User: A histidine sits among glutamates on a helix of my target, an RNA polymerase sigma factor 70 region 4 type 2 domain-containing protein from the Patescibacteria group. What does an antibody Fv need to fit there?

Target: MTNLDKAISILPEHYRKVLELRFDKKFTIHETAEYMNLEMVAVRNLQYRALKELNQVLAELHRANAISKKYS

Starting Fv: VH: EVHLQQSGPELVKPGASVKMSCKTSGYIPPGAYVHWMKQSHGKSLEWIGGIELEDGGATYNQKFKVRATLTVGRSSSTAYMDLRSLTSEDSAVYYCVRRGQPGVSGMDVWGAGTTVTVSS VL: DIVLTQSPGSLTVSLGQRATISCRASESLKDSRLELLHWYQQKPGQSPKLLIYRASNLAFGIPARFNGSGSGTDFALTINPVEADDVATYFCQQSYSDVRTFGGGTKLEIK

The predicted pose of the binder on its target:
């Protein structure tokens, strides 16, 4: 399991959903808004927050792996 | 059931400001968003902007951005619009509007409107 | 901004006849399979009421005599048969852009 897979699995469900629709399913912002019953601006804001949280979690996982290797 | 209750009519002089309210009742889902529309007498509607009720994130029509400010009172589930430097061209009915039903992309919940009259 | 041009500006029909209202957009309102144009009815002294969303879907409680059609830049609202309760102004509106715009309206009257 990659750090990316791990990081995605621990995100809040609505963050996972917007990322899945936009990047796995390749829905447009309009299609994502319809599916999630949100305004387009809300989809863009949610995607921004989801990507920001994903990057944070990935950085934390990377630091944790580096620490583990140092003391193993 | 979702309802939008708007504040009462306003009569003001040119150059004044007005602040109107839009209280949403019923369940407010995550991402609930209130739009504001202007309708001059006998004319169509113009979109002023909108605001997310949860976090107060606002988006504006550039035409109105200098003179309009959208805010929310989260605990009261109320959206506000402040219009500044009013002229006779601002005399209109102002609606707050939102999406109510899942899967409906049109705006299906409308307030009754706030009539603003700018005397000159 | 996306300009929506409605025609005609006013329309007079007899009860039981068919009324057709046109809305033309300055650019395509199609995104994938979505047609991001909506129709509203506004009676005098009232707020607008959603009739049709995404070009052809009836809103809740709207009778089947209202029908929306069209794609891309050309859209139509058809009322058949026209009833007395249909006296109103009708607007098209696009949600393709964050900057929502409306058509100029079509006033329906019964002779």

Model: The structures are computed, and every effect on binding is a judgment drawn from a modelled interface, not a measurement. Numbering runs sequentially along each chain. Antibody residues are marked heavy or light, and the parent is the best design so far.

User: What does light L34N, in CDR-L1, do?

Model: It is predicted to impair binding. The parent's leucine lies against target His30, Glu31 and Glu34. The asparagine design cannot be placed reliably, so a need for nonpolar packing here is only an inference.

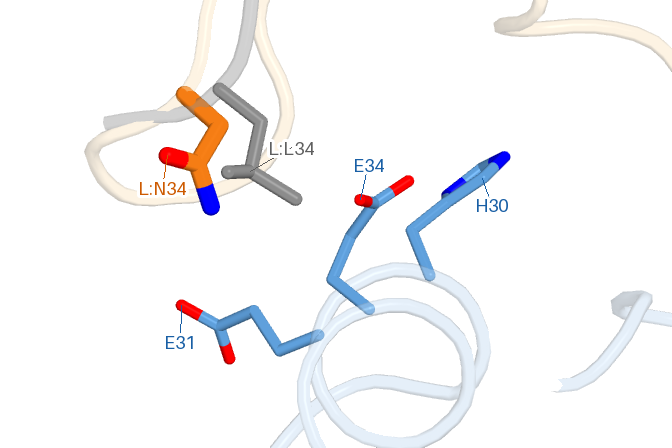
Light L34N, old side chain gray and new orange, with target His30, Glu31 and Glu34 in blue. The close-ups each come from a single predicted structure, whose polar contacts are dashed; the text follows the consensus of the predictions, so the two can differ.

User: And heavy Y33F, in CDR-H1?

Model: This substitution is predicted to be harmless. Either ring rests on target Glu39 and Val41, suggesting the hydroxyl is dispensable. Heavy Thr59 also reaches target Val41, without evident benefit, and the parent stays.

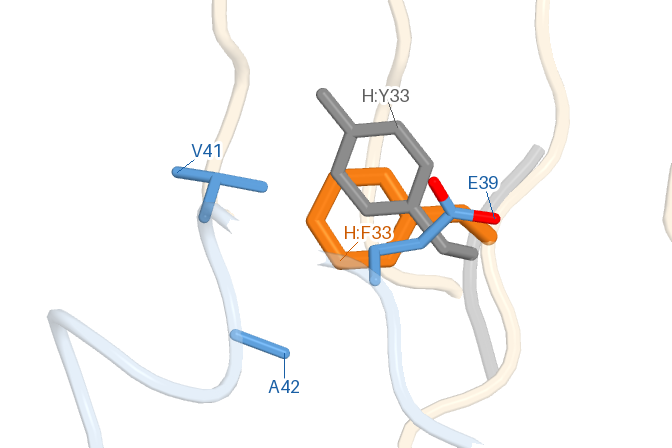
Heavy Y33F with target Glu39, Val41 and Ala42.

User: What about light D31I, in CDR-L1?

Model: It is predicted to be very harmful. The aspartate hydrogen-bonds to target Thr28 and His30, which an isoleucine side chain cannot do. That may explain the loss, though this design yields no dependable structure.

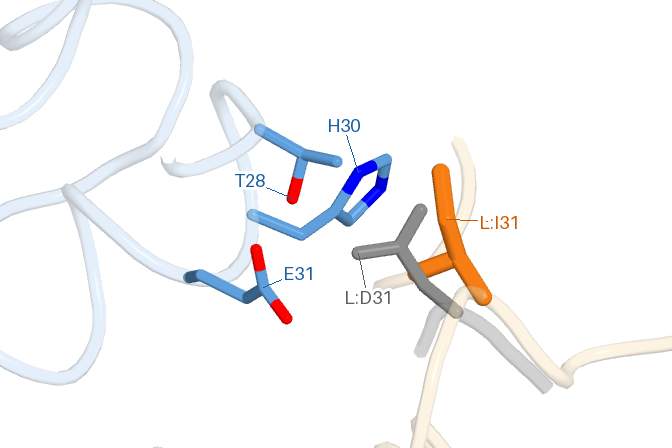
Light D31I with target Thr28, His30 and Glu31.

User: How does heavy Y33H/light L36Y fare?

Model: The pair is predicted to impair binding. Heavy His33 keeps the contacts with target Glu39 and Val41. In CDR-L1, light Tyr36 meets target His30 as leucine does and adds a hydrogen bond to its backbone, but light Leu34 loses target His30 and Glu31. Crowding is plausible, although neither substitution is isolated.

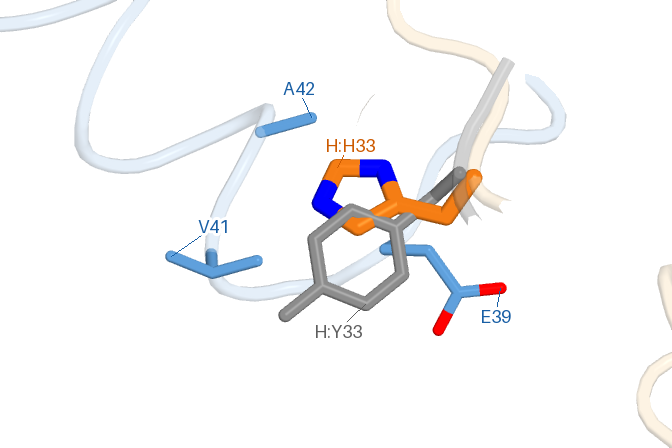
Heavy Y33H with target Glu39, Val41 and Ala42.

User: And light L34F?

Model: It is predicted to be harmful. Phenylalanine retains leucine's contacts with target Glu31 and Glu34 but gives up His30. Taken with the asparagine result, this suggests that shape matters as well as hydrophobicity.

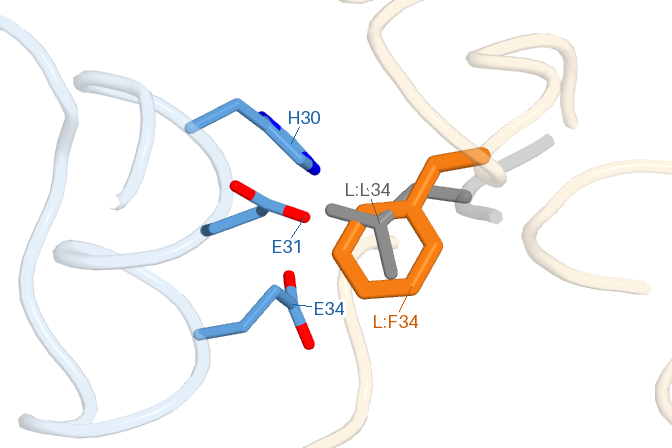
Light L34F with target His30, Glu31 and Glu34.

User: What happens with light S32R, in CDR-L1?

Model: It is predicted to improve binding and becomes the parent. Serine hydrogen-bonds to target Glu31. Arginine instead forms a salt bridge with it, lies against target Thr28 and hydrogen-bonds to the backbone of target Lys26. Its charge and reach apparently outweigh two losses: heavy Asp55's salt bridge to target Arg49 and light Arg54's packing against target Glu34.

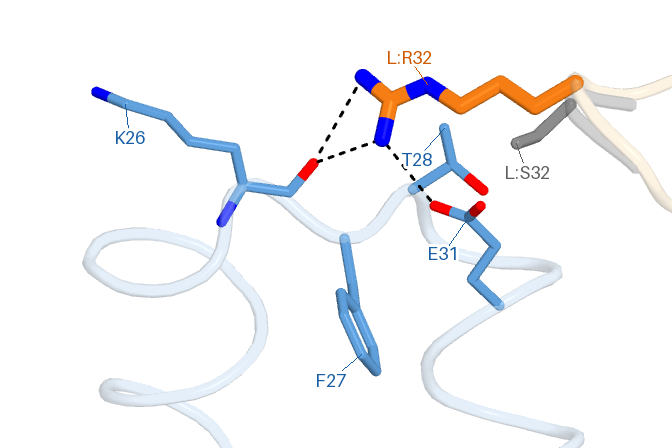
Light S32R with target Lys26, Phe27, Thr28 and Glu31.

User: And heavy P102Y/light R32I?

Model: This design is predicted to impair binding severely. In CDR-H3, tyrosine only grazes target Asn37, as proline does. Light Ile32 loses arginine's salt bridge and hydrogen bond, scarcely reaching target Thr28 and Glu31, although light Arg33 now pairs with that glutamate. Losing light Arg32 is the likelier cause, but the substitutions are not separated.

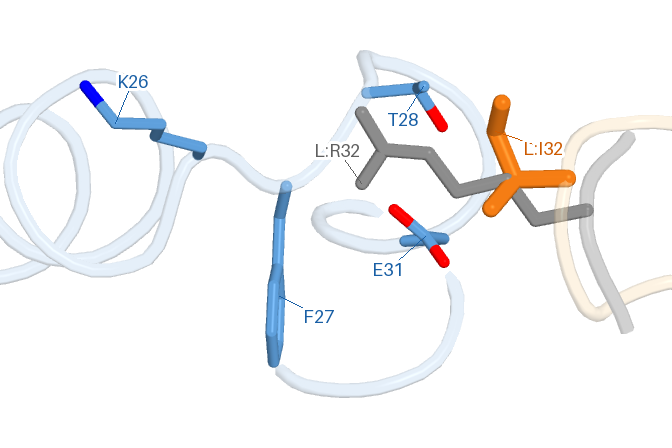
Light R32I with target Lys26, Phe27, Thr28 and Glu31.

User: What does heavy P102G do?

Model: It is predicted to leave binding about the same. Glycine, like proline, only brushes target Asn37. The backbone of heavy Gly100 gains a hydrogen bond to that asparagine, but the substitution is not kept.

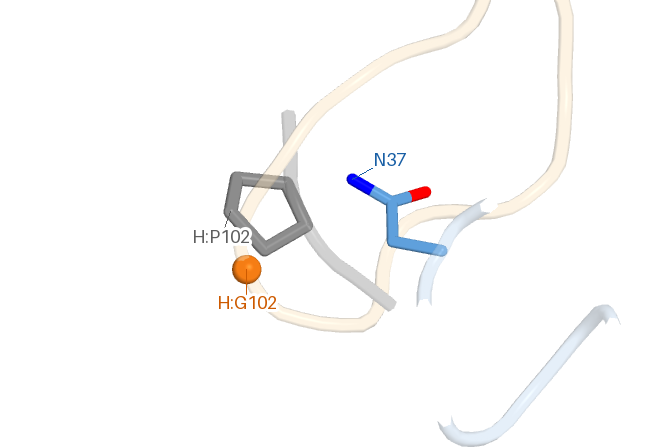
Heavy P102G with target Asn37.

User: How about light L36V?

Model: It is predicted to be very harmful. Leucine rests against target His30, which the shorter valine hardly reaches. Light Asp31 also loses its hydrogen bond to that histidine, and light Leu34 its contact with target Glu34. Despite new packing elsewhere, the loop seems to need leucine's reach for support.

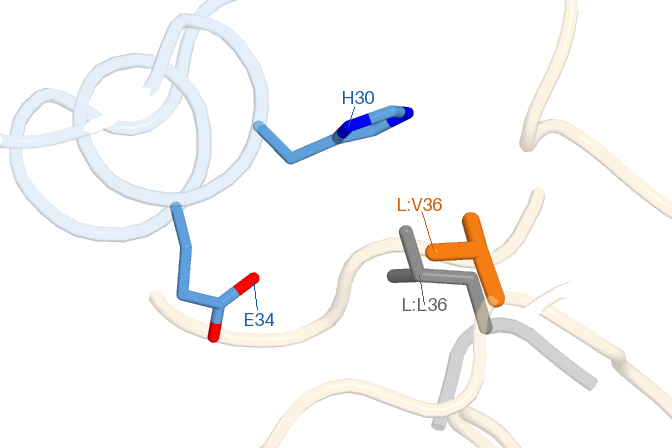
Light L36V with target His30 and Glu34.

User: And light D31S?

Model: It is predicted to be harmless, and the parent is unchanged. Serine preserves the hydrogen bonds to target Thr28 and His30, though neither it nor light Arg32 now packs against that threonine. Hydrogen bonding seems to matter more here than negative charge.

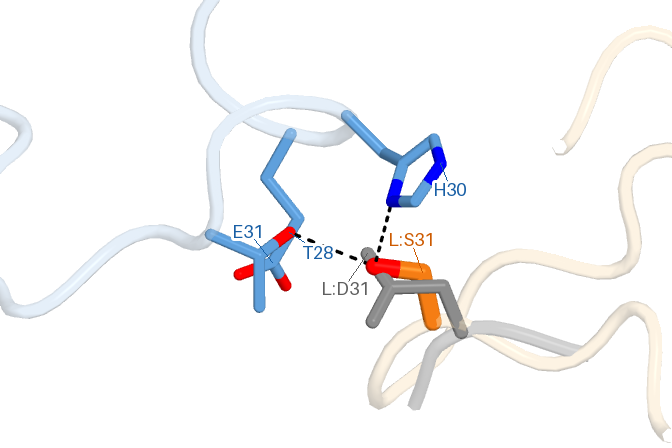
Light D31S with target Thr28, His30 and Glu31.

User: What of heavy I28T, in CDR-H1?

Model: It is predicted to be neutral and is not carried forward. Neither side chain makes lasting contact with the target, and added packing between heavy Arg99 and target Asn37 brings no clear benefit.

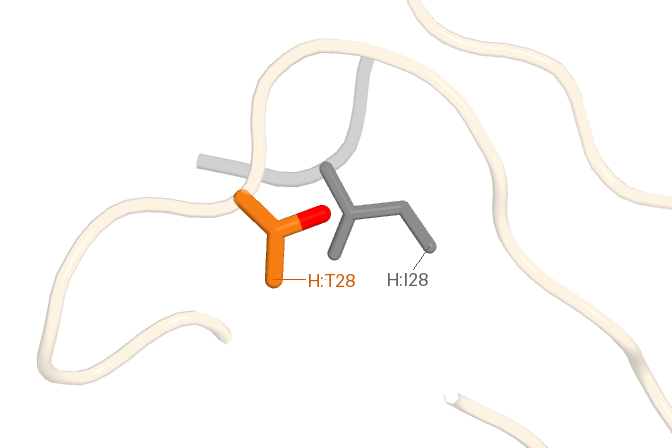
Heavy I28T, with no target residue near enough to draw.

User: And heavy R99P/P102G, both in CDR-H3?

Model: Together they are predicted to be helpful, giving a new parent. Arginine's salt bridge to target Glu34 and hydrogen bond to target Asn37 disappear, and heavy Pro99 merely skims target Glu39. However, target Asn37 gains a hydrogen bond from the heavy Gly102 backbone and packing from heavy Gln101, while heavy Val104 settles against target Glu34 and Met40. Heavy Tyr33 lets go of target Val41, and light Leu34 of target Glu34.

A rigid proline and a flexible glycine may reshape the loop. Since heavy P102G alone is neutral, the proline appears necessary, but whether it suffices is unknown.

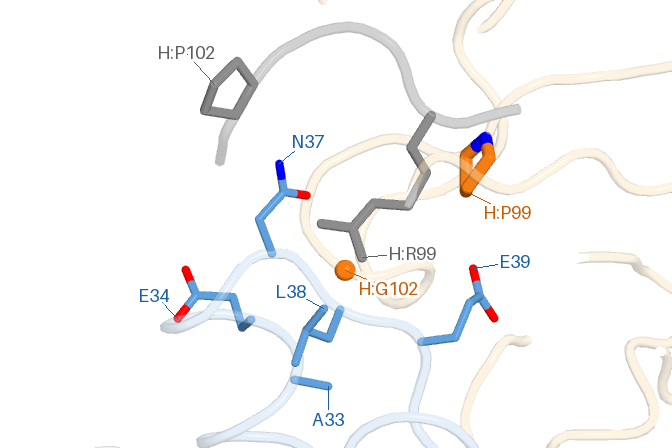
Heavy R99P/P102G with target Ala33, Glu34, Asn37, Leu38 and Glu39.

User: What does light D31S do on this parent?

Model: Here it is predicted to improve binding, and it is kept. Again the hydrogen bonds to target Thr28 and His30 survive while packing against the threonine is lost. Removing a negative charge near target Glu31 could help, but the contacts do not explain why only this parent benefits.

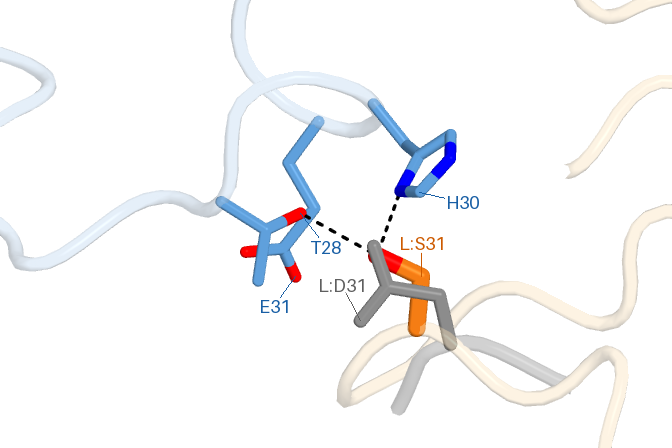
Light D31S with target Thr28, His30 and Glu31.

User: How does heavy G100L, in CDR-H3, fare?

Model: It is predicted to impair binding sharply. Glycine just brushes target Asn37, and leucine finds no stable contact. Neighbouring heavy Gln101 loses both its packing against target Glu34 and its hydrogen bond to that residue's backbone. New contacts with target Glu39 and Val41 do not compensate, suggesting that the added bulk distorts the loop.

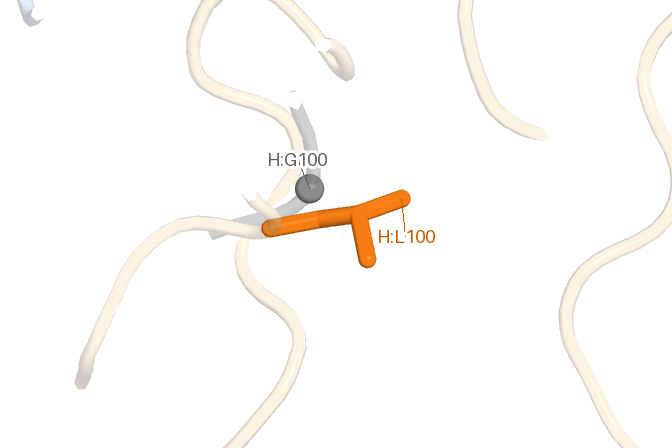
Heavy G100L, with no target residue near enough to draw.

User: And light R32W/S97F?

Model: The pair is predicted to be very harmful. Tryptophan cannot reproduce arginine's salt bridge to target Glu31, and phenylalanine replaces a CDR-L3 serine that scarcely meets target Met40. With no trustworthy structure and two substitutions at once, the cause remains uncertain.

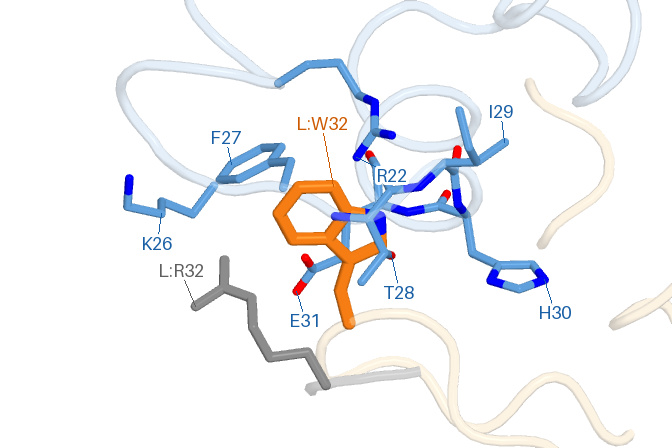
Light R32W laid onto the parent's pose, with target residues including Lys26, Thr28, His30 and Glu31.

User: Which design is best overall?

Model: The one carrying heavy R99P/P102G and light D31S/S32R. It is predicted to bind far better than the starting Fv, with a confidently modelled interface.

Its sequence: VH: EVHLQQSGPELVKPGASVKMSCKTSGYIPPGAYVHWMKQSHGKSLEWIGGIELEDGGATYNQKFKVRATLTVGRSSSTAYMDLRSLTSEDSAVYYCVRPGQGGVSGMDVWGAGTTVTVSS VL: DIVLTQSPGSLTVSLGQRATISCRASESLKSRRLELLHWYQQKPGQSPKLLIYRASNLAFGIPARFNGSGSGTDFALTINPVEADDVATYFCQQSYSDVRTFGGGTKLEIK

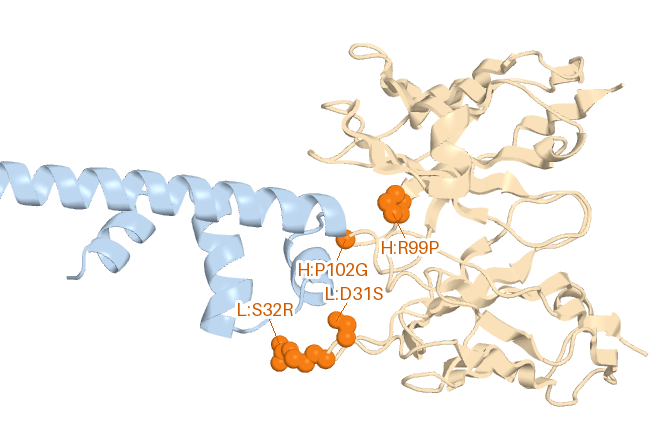
The whole final complex, target pale blue and binder pale orange, with side chains that differ from the start as orange spheres.

User: So what does this target want from a binder?

Model: The predictions favor surrounding target His30 with leucines at light 34 and 36 and a small hydrogen-bonding side chain at light 31, with arginine at light 32 facing target Glu31. In CDR-H3 they favor heavy Pro99 with glycines at heavy 100 and 102, apparently positioning heavy Gln101 and Val104 against target Glu34, Asn37 and Met40. Heavy 33 accepts tyrosine or phenylalanine beside target Glu39.

Modelled salt bridges also join light Arg33, Arg54, Arg100 and Asp98 to target Glu31, Glu34, Glu39 and Arg44, respectively, though no substitution tests them. The predictions argue against a hydrophobic side chain at light 31, a polar or aromatic one at light 34, a shorter one at light 36, bulk at heavy 100 and, less certainly, losing the positive charge at light 32.